# Reading a nanobody interface with endoribonuclease L-PSP

The target is bacterial endoribonuclease L-PSP.

Target sequence: MRPVRLHAPDAPAPKGFYSPAVRIGNLIFTAGQLPLDPKTGECLRGSVEEQTDLVIRNIKALLETNGSSLEHVVKSTIFIRSTDQWDAVNKVYSRYFENTTPPARGIYCGLDINYGLDIEMEVVAAIAEPEE

Starting nanobody, numbered sequentially along the chain: QLQLQESGPGLVKPSETLSLTCTVSGGSVSGIYYDWGWIRQPPGKGLEWIGHISFSEITFYNPSLENRVTISVDTSKNQFSLKLSSVTAADTAVYYCARVNIMTREFEHRGQGTLVTVSS

A model of the two together, with the target as the first chain:
């Protein structure tokens, strides 16, 4: 079984030597997603709530292009700059996942996030049942 | 061409709930990177942001109104709505619906607006 590089035309393009996501079997592994404009790559320097919202939209677009969805996420890994941001991040995150089987989750605080942003997030998700 | 049209009662009694609907044509409320929102302009005053909602029902409300405001989306009808509870004369305004650019927070494709008067 070989890993397959996935396409993400509706999420921010990768800017380095990595895949935006990789599939092996029925699992998708995403690269860390930042709150970047999906068309221009421009950083969203809004509140941590707004950054969290955009990050999850970028993940959602990536999954849906590749036969998955937020409902199929099995693991979420979240990196934030400060523990002070925990409640704000959790509020937005919880609204996206409140009607799902909640993923296994890690939130890690006290990190320098690239471009001086407040959050980076990655997921592992299962493929939804294939459609013709 | 994307068009937004407000509808709802033009007259609401004090203490009741103001309820408006925005019908979207020439586009879909289901887009991942657009929000749908409401703004208002009280007589003789500037525009005031009320709030906006995503397809996934994530809401962002003006803190001064958040205890009284509900915005919802109905994807089956390609509509979104505003409810503002416990209205007073201060809530008399022209109400506009719009598409919201989440990167800039600018309101795009604003409807023509509808006057809602709060009066006995």
């Amino acid at each position: 079984m070989r890993p397959v590089r996935l396409h993400a035309p509706d999420a921010p393009a990768p800017k380095g030597f990595y895949s935006p996501a990789v599939r092996i079997g029925n699992l998708i592994f995403t690269a860390g997603q930042l709150p970047l404009d999906p068309k221009t790559g421009e950083c969203l320097r809004g509140s941590v709530e707004e950054q969290t919202d955009l990050v999850i939209r970028n993940i959602k677009a990536l999954l849906e292009t590749n036969g998955s969805s937020l409902e199929h996420v099995v693991k979420s890994t979240i990196f934030i700059r400060s523990t002070d941001q925990w409640d704000a991040v959790n509020k937005v995150y919880s609204r996206y996942f409140e009607n799902t089987t909640p993923p296994a989750r890690g939130i890690y605080c006290g990190l320098d996030i690239n471009y001086g942003l407040d959050i980076e997030m990655e997921v592992v998700a299962a493929i939804a049942e294939p459609e013709e | 061409q994307l068009q937004l049209q407000e509808s709802g009662p033009g007259l609401v009694k004090p203490s009741e709930t103001l309820s408006l609907t925005c019908t979207v044509s020439g586009g879909s409320v289901s887009g991942i990177y657009y929000d749908w929102g409401w703004i208002r302009q009280p007589p003789g005053k500037g525009l005031e942001w009320i709030g906006h909602i995503s397809f996934s029902e994530i809401t962002f409300y003006n803190p001064s109104l958040e205890n009284r405001v509900t915005i919802s989306v109905d994807t089956s009808k390609n509509q979104f709505s505003l409810k503002l509870s416990s209205v007073t004369a201060a809530d008399t305004a022209v109400y506009y619906c719009a598409r919201v650019n989440i990167m800039t927070r600018e309101f795009e494709h604003r409807g023509q607006g509808t006057l809602v008067t709060v009066s006995s």

All structures and outcomes here are computed predictions, untested by experiment.

## CDR3 and the neighboring loops

Trial 1 makes I102Y in the binder's CDR3 and ranks worse than the start, which remains the template, the best design so far. I102 lies against target R57, whereas the tyrosine variant cannot be placed reliably on the target. A rigid ring may be too bulky here.

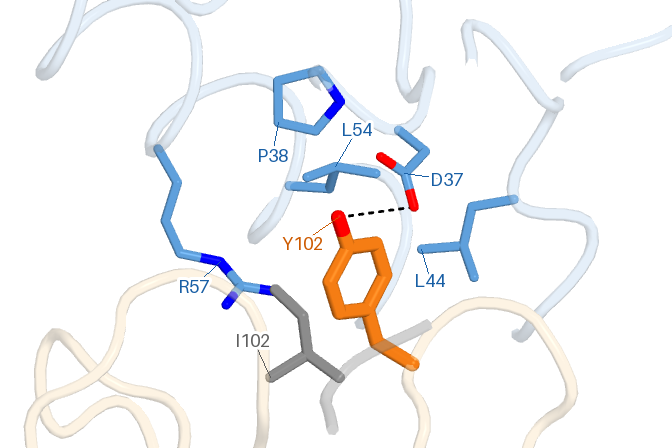
I102Y near target L44, L54 and R57, with the old side chain gray, the new one orange and target residues blue. Each close-up shows one of several predicted models, with close polar atoms joined by dashes; the description keeps to bonds found in a majority of the models.

Trial 2, pairing T59D in CDR2 with I102Q, also ranks worse. Binder T59 has no consistent target partner, and the variant's placement is uncertain. Glutamine makes a nonpolar contact with target R57 harder to maintain in principle, but the added charge at 59 could also matter.

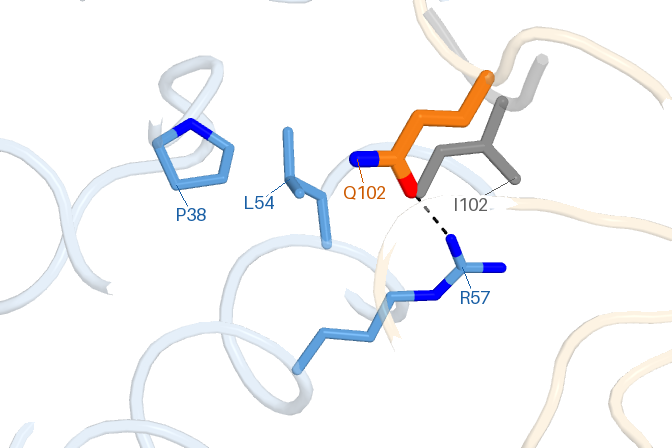
I102Q beside target P38, L54 and R57.

In trial 3, S56L in CDR2 and R105A in CDR3 give a worse ranking. In the template, S56 touches target Y96 and R105 forms a salt bridge with target E50. Leucine adds bulk and alanine removes the charge, but without a dependable model of the variant, either could be responsible.

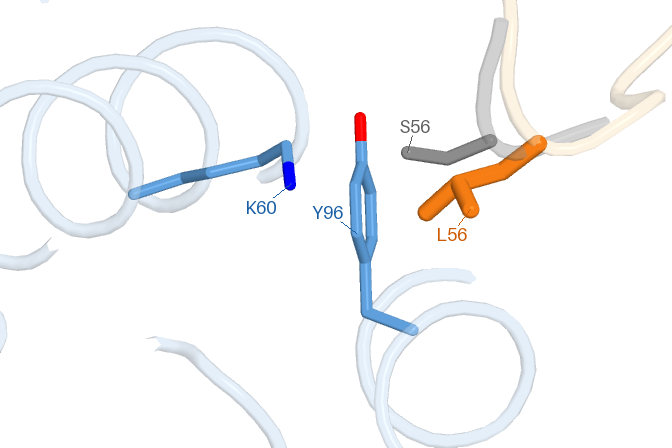
S56L with target K60 and Y96.

Trial 4 combines Y33F in CDR1 with T59D and ranks worse. Binder Y33 nestles among target P38, L54, R57, N58 and A61, hydrogen bonding to N58 and the backbone of D10. Phenylalanine lacks the hydroxyl for such bonds, a plausible cost, although the complex is uncertain and T59D confounds the comparison.

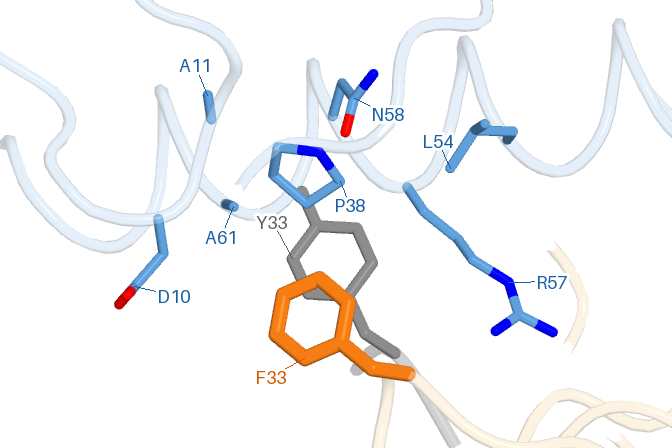
Y33F among target D10, P38, L54, R57, N58 and A61.

Trial 5 introduces E57G in CDR2 and M103F in CDR3, and the design ranks better. Binder E57 has no lasting contact, while G57 just grazes target R95. M103 meets target D37 and L44; F103 meets D37, P38 and L54. A broad ring may cover this largely nonpolar patch more fully, though neither mutation is tested alone. Both enter the template.

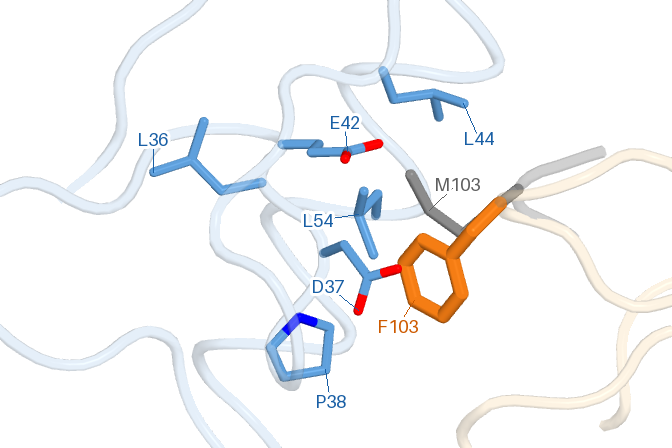
M103F near target D37, P38, L44 and L54.

With Y33H and F103K, trial 6 ranks far worse. Both of the template's rings rest against target P38 and L54, and no reliable arrangement emerges for their replacements. A smaller polar ring and a charged chain probably suit that surface poorly.

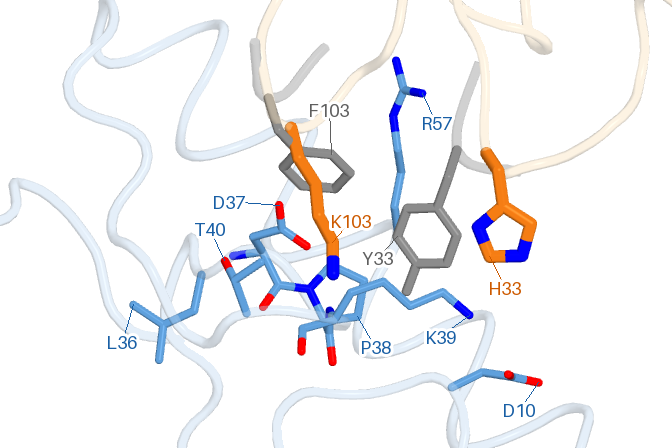
Y33H and F103K laid onto the template's pose, near target D10, D37, P38 and R57.

Trial 7, I102M, ranks about level with the template, so I102 stays. Methionine keeps the contact with target R57 and reaches L54, while binder S56 gains a hydrogen bond to target Y96. These additions bring no clear benefit, but they suggest that position 102 tolerates another nonpolar chain of similar size.

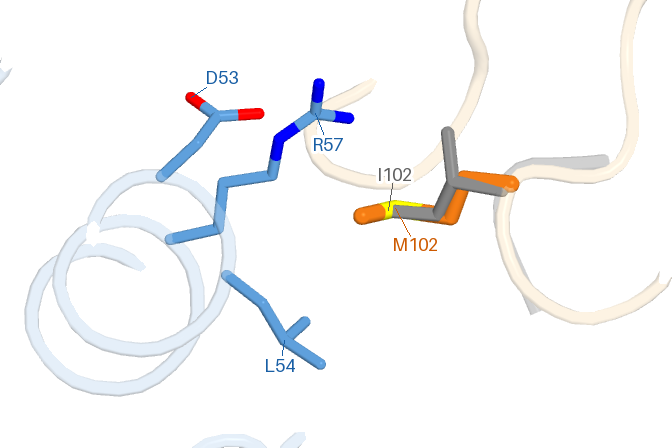
I102M beside target D53, L54 and R57.

## CDR2 and CDR1 along the target helices

Trial 8 makes S56G and ranks far better. Where serine simply touches target Y96, glycine hydrogen bonds to it through the backbone. Binder S54 gains a hydrogen bond to target D53, binder I58 settles against that same aspartate, and I102 shifts from target R57 to L44. With no side chain and more backbone freedom, glycine probably lets CDR2 sit closer to the helices. S56G is carried forward.

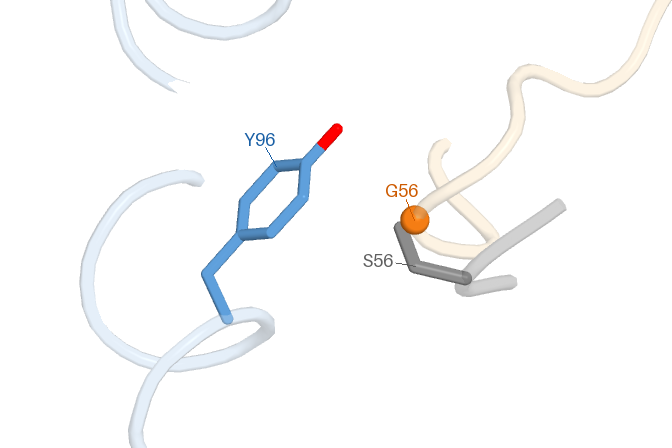
S56G next to target Y96.

D35Y, in CDR1, ranks far worse in trial 9. Binder D35 forms a salt bridge with target R57, despite lying near the like charge of target D53. Tyrosine hydrogen bonds to D53 but gives up the bridge. Binder F103 gains target E42, yet the G56 bond to target Y96 disappears, as does the packing of I32 and Y33 against target K60 and N58, respectively. Keeping the bridge seems to matter more than relieving the repulsion, though bulk may contribute.

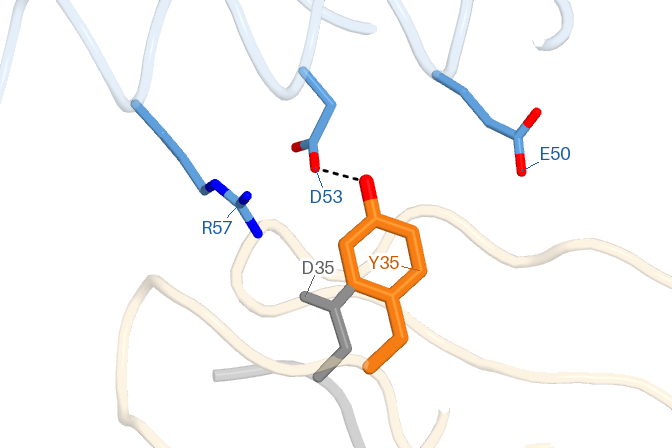
D35Y with target E50, D53 and R57.

Trial 10 tests Y33M, which ranks far worse. Methionine can supply neither tyrosine's flat face against target P38, L54 and A61 nor its hydrogen bond to target N58. The variant has no trustworthy placement, so which loss matters more is unclear, but the cost here belongs to position 33 alone.

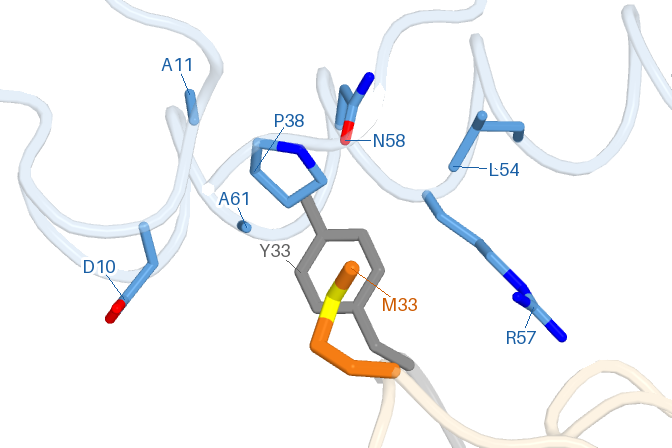
Y33M among target P38, L54, R57, N58 and A61.

In trial 11, G56N ranks far worse. Asparagine hydrogen bonds with target R95 and leans on Y96, but the backbone bond to Y96 is gone. Binder S54 loses its bond to target D53, binder I58 leaves D53, and I102 returns from target L44 to R57. This reverses the changes of trial 8, supporting the idea that a side chain at 56 hinders the loop's fit.

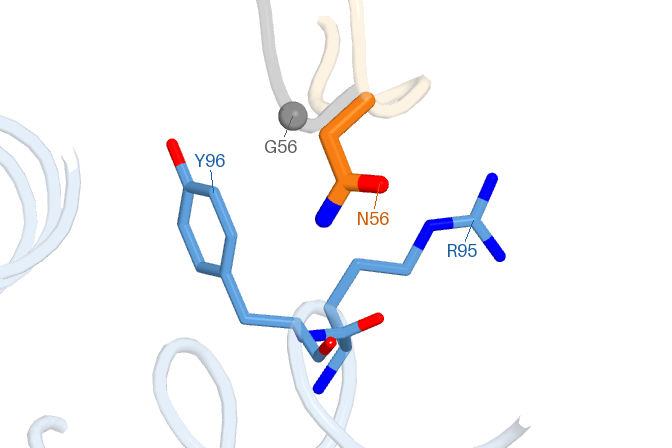
G56N beside target R95 and Y96.

Trial 12 changes CDR2 with S54H and G57L, and the pair ranks far worse. Binder H54 trades serine's hydrogen bond to target D53 for contact with target R57 and Y96. Binder L57 also meets Y96 and bonds through its backbone to target R95, while G56 loses its bond to Y96. The larger residues may crowd the loop, although their effects cannot be separated.

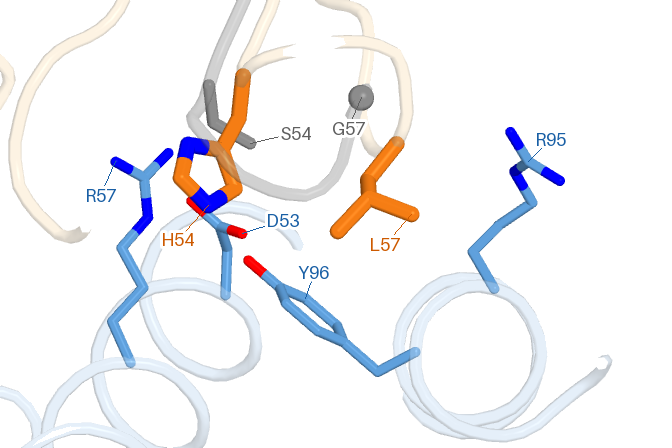
S54H and G57L with target D53, R57, R95 and Y96.

## The flanks of CDR1 and CDR2

Trial 13, I32R with F55M, ranks far worse. Binder I32 lies along target R57, K60 and A61; arginine keeps A61 and a backbone bond to R57, adding salt bridges to target D10 and E64. Binder residue 55 moves from target K60 to Y96, and the G56 backbone switches its bond from Y96 to target D53. The new charge pairs apparently fail to make up for the altered packing.

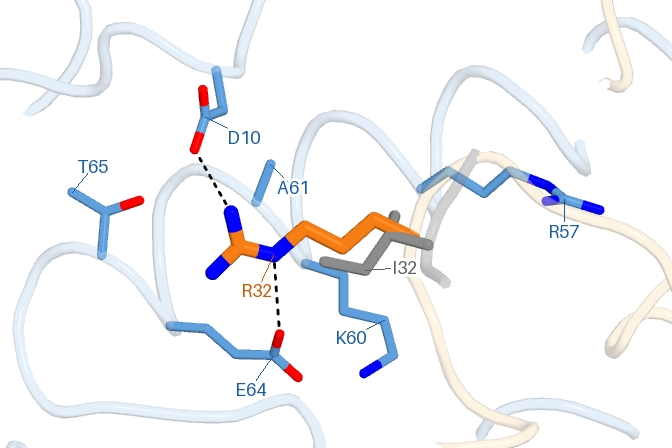
I32R near target D10, R57, K60, A61 and E64.

Y33Q and F103M together rank far worse in trial 14. In the template, Y33 sits against the target helix bearing N58, and F103 covers target L36, D37, L44 and L54. Flexible chains may fill these sites less well than rings, but the variant's geometry is too uncertain to show it.

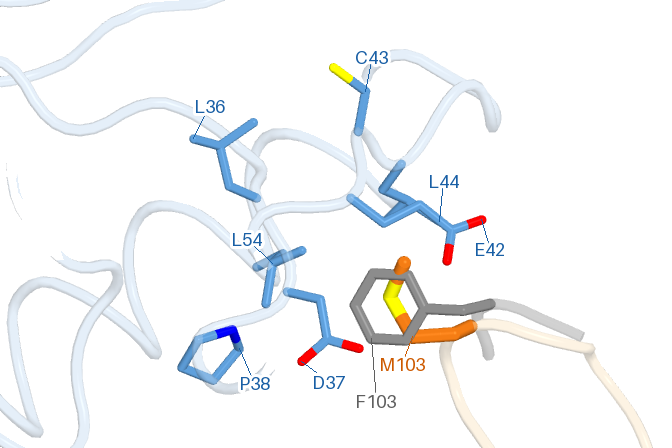
F103M among target L36, D37, L44 and L54.

Trial 15 combines Y34E in CDR1 with F60Y in CDR2 and ranks better. Binder residue 34 only brushes target R57, before and after. Y60 retains phenylalanine's contacts with target E49 and E50 and adds hydrogen bonds to target D53 and the E49 backbone. Elsewhere, binder F55 reaches target R57, F103 reaches target E42, and the G56 backbone bonds to target R95. The new hydroxyl is an appealing explanation, but Y34E may contribute. Both mutations join the template.

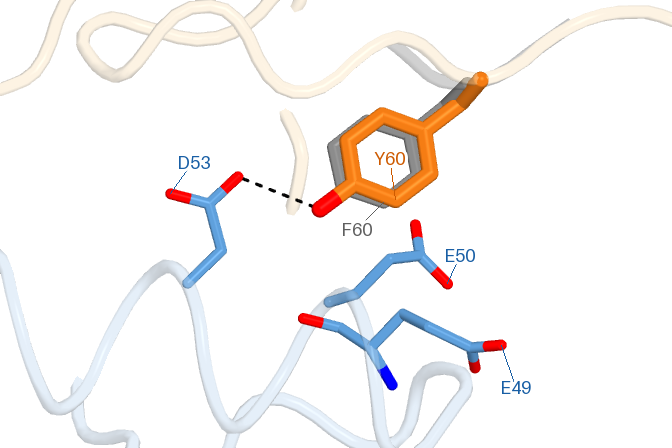
F60Y beside target E49, E50 and D53.

In trial 16, S54A and the CDR3 mutation E106S rank far worse. Alanine cannot make serine's hydrogen bond to target D53, and binder Y60 loses its bond to D53 too. Position 106 has no consistent target contact in either form, so the disrupted bonding is the likelier cause, though an indirect effect of E106S remains possible.

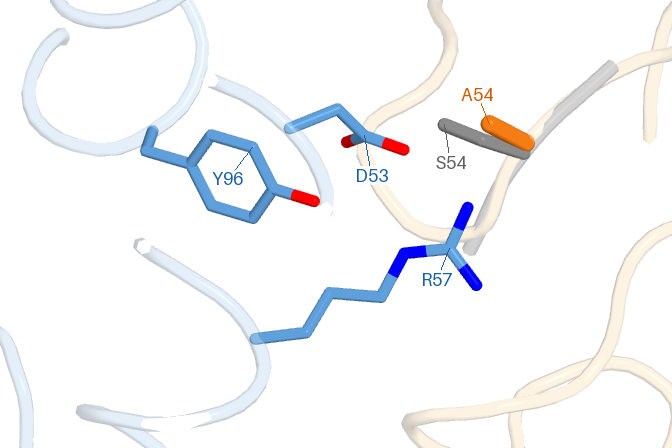
S54A with target D53, R57 and Y96.

Trial 17 brings I32Q and R105Y, and the result ranks far worse. Binder Q32 still touches target K60 and A61 and adds hydrogen bonds to K60 and the R57 backbone. Binder Y105 merely skims target G46 and E50, where arginine makes a salt bridge to E50. Losing that charge pair may outweigh the new bonds, or glutamine may itself fit less well.

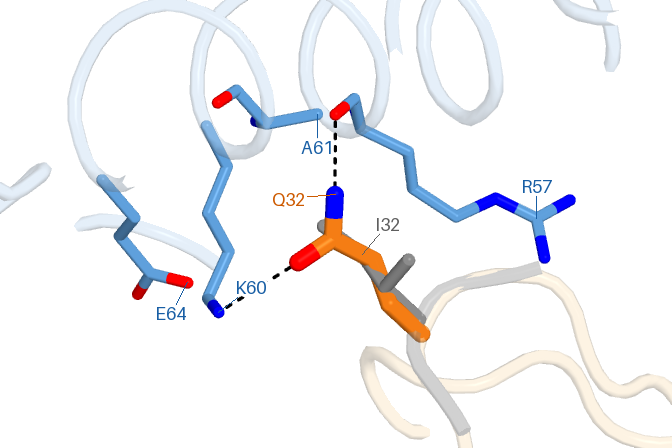
I32Q near target R57, K60 and A61.

Trial 18 pairs I32Y with Y60H and ranks far worse, leaving the template unchanged. Binder Y32 keeps target K60 and A61 and extends to hydrogen bond with E64. Binder H60 retains only target E50, losing tyrosine's bonds to D53 and the E49 backbone. Histidine may be too short to span them, though the added bulk at 32 could share the blame.

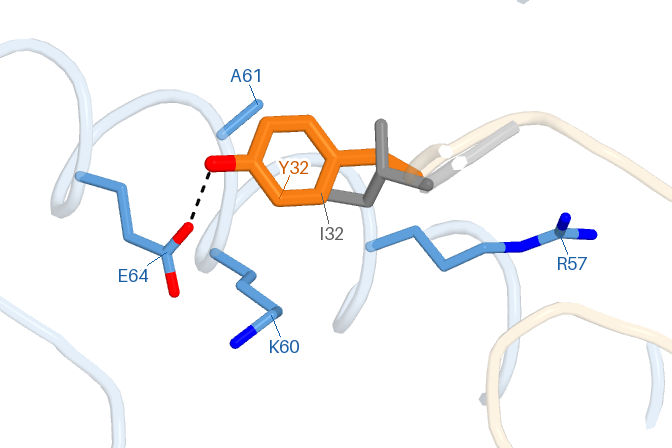
I32Y near target R57, K60, A61 and E64.

## The whole interface

The best design is the template from trial 15, carrying Y34E, S56G, E57G, F60Y and M103F. It ranks far better than the start, and its interface is predicted with confidence.

Final sequence: QLQLQESGPGLVKPSETLSLTCTVSGGSVSGIYEDWGWIRQPPGKGLEWIGHISFGGITYYNPSLENRVTISVDTSKNQFSLKLSSVTAADTAVYYCARVNIFTREFEHRGQGTLVTVSS

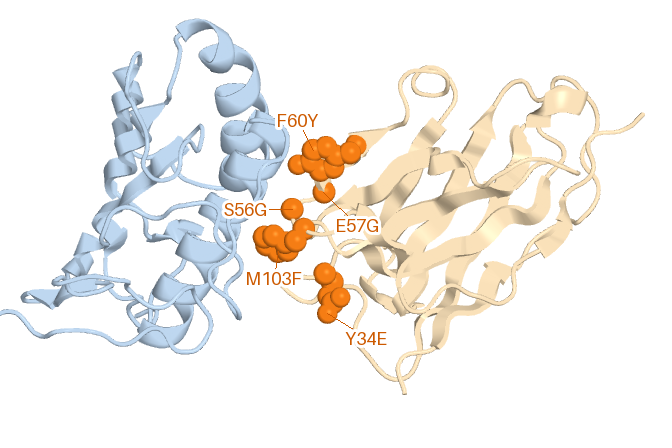
The final complex, with the target pale blue, the binder pale orange and side chains that differ from the start as orange spheres.

In CDR1, the predictions favor tyrosine at 33, with its ring against target P38 and the adjacent helix and hydrogen bonds to N58 and the D10 backbone. They also favor aspartate at 35, opposite target R57. In CDR2, the clearest preference is glycine at 56, whose backbone bonds to target R95 and Y96. In CDR3, position 102 suits a medium-sized nonpolar chain.

Other preferences rest on paired mutations and are less certain. They point to binder S54 and Y60 offering hydroxyls to target D53, glycine at binder position 57, I32 along target K60 and A61, F103 over the target patch around L36 and L44, and R105 pairing with target E50.

The predictions discourage replacing Y33, putting tyrosine at 35 or 102, adding bulk around G56, and giving up the existing salt bridges. Several variants gain hydrogen bonds or charge pairs yet rank far worse, so the models favor new contacts that leave the close fit of these loops intact.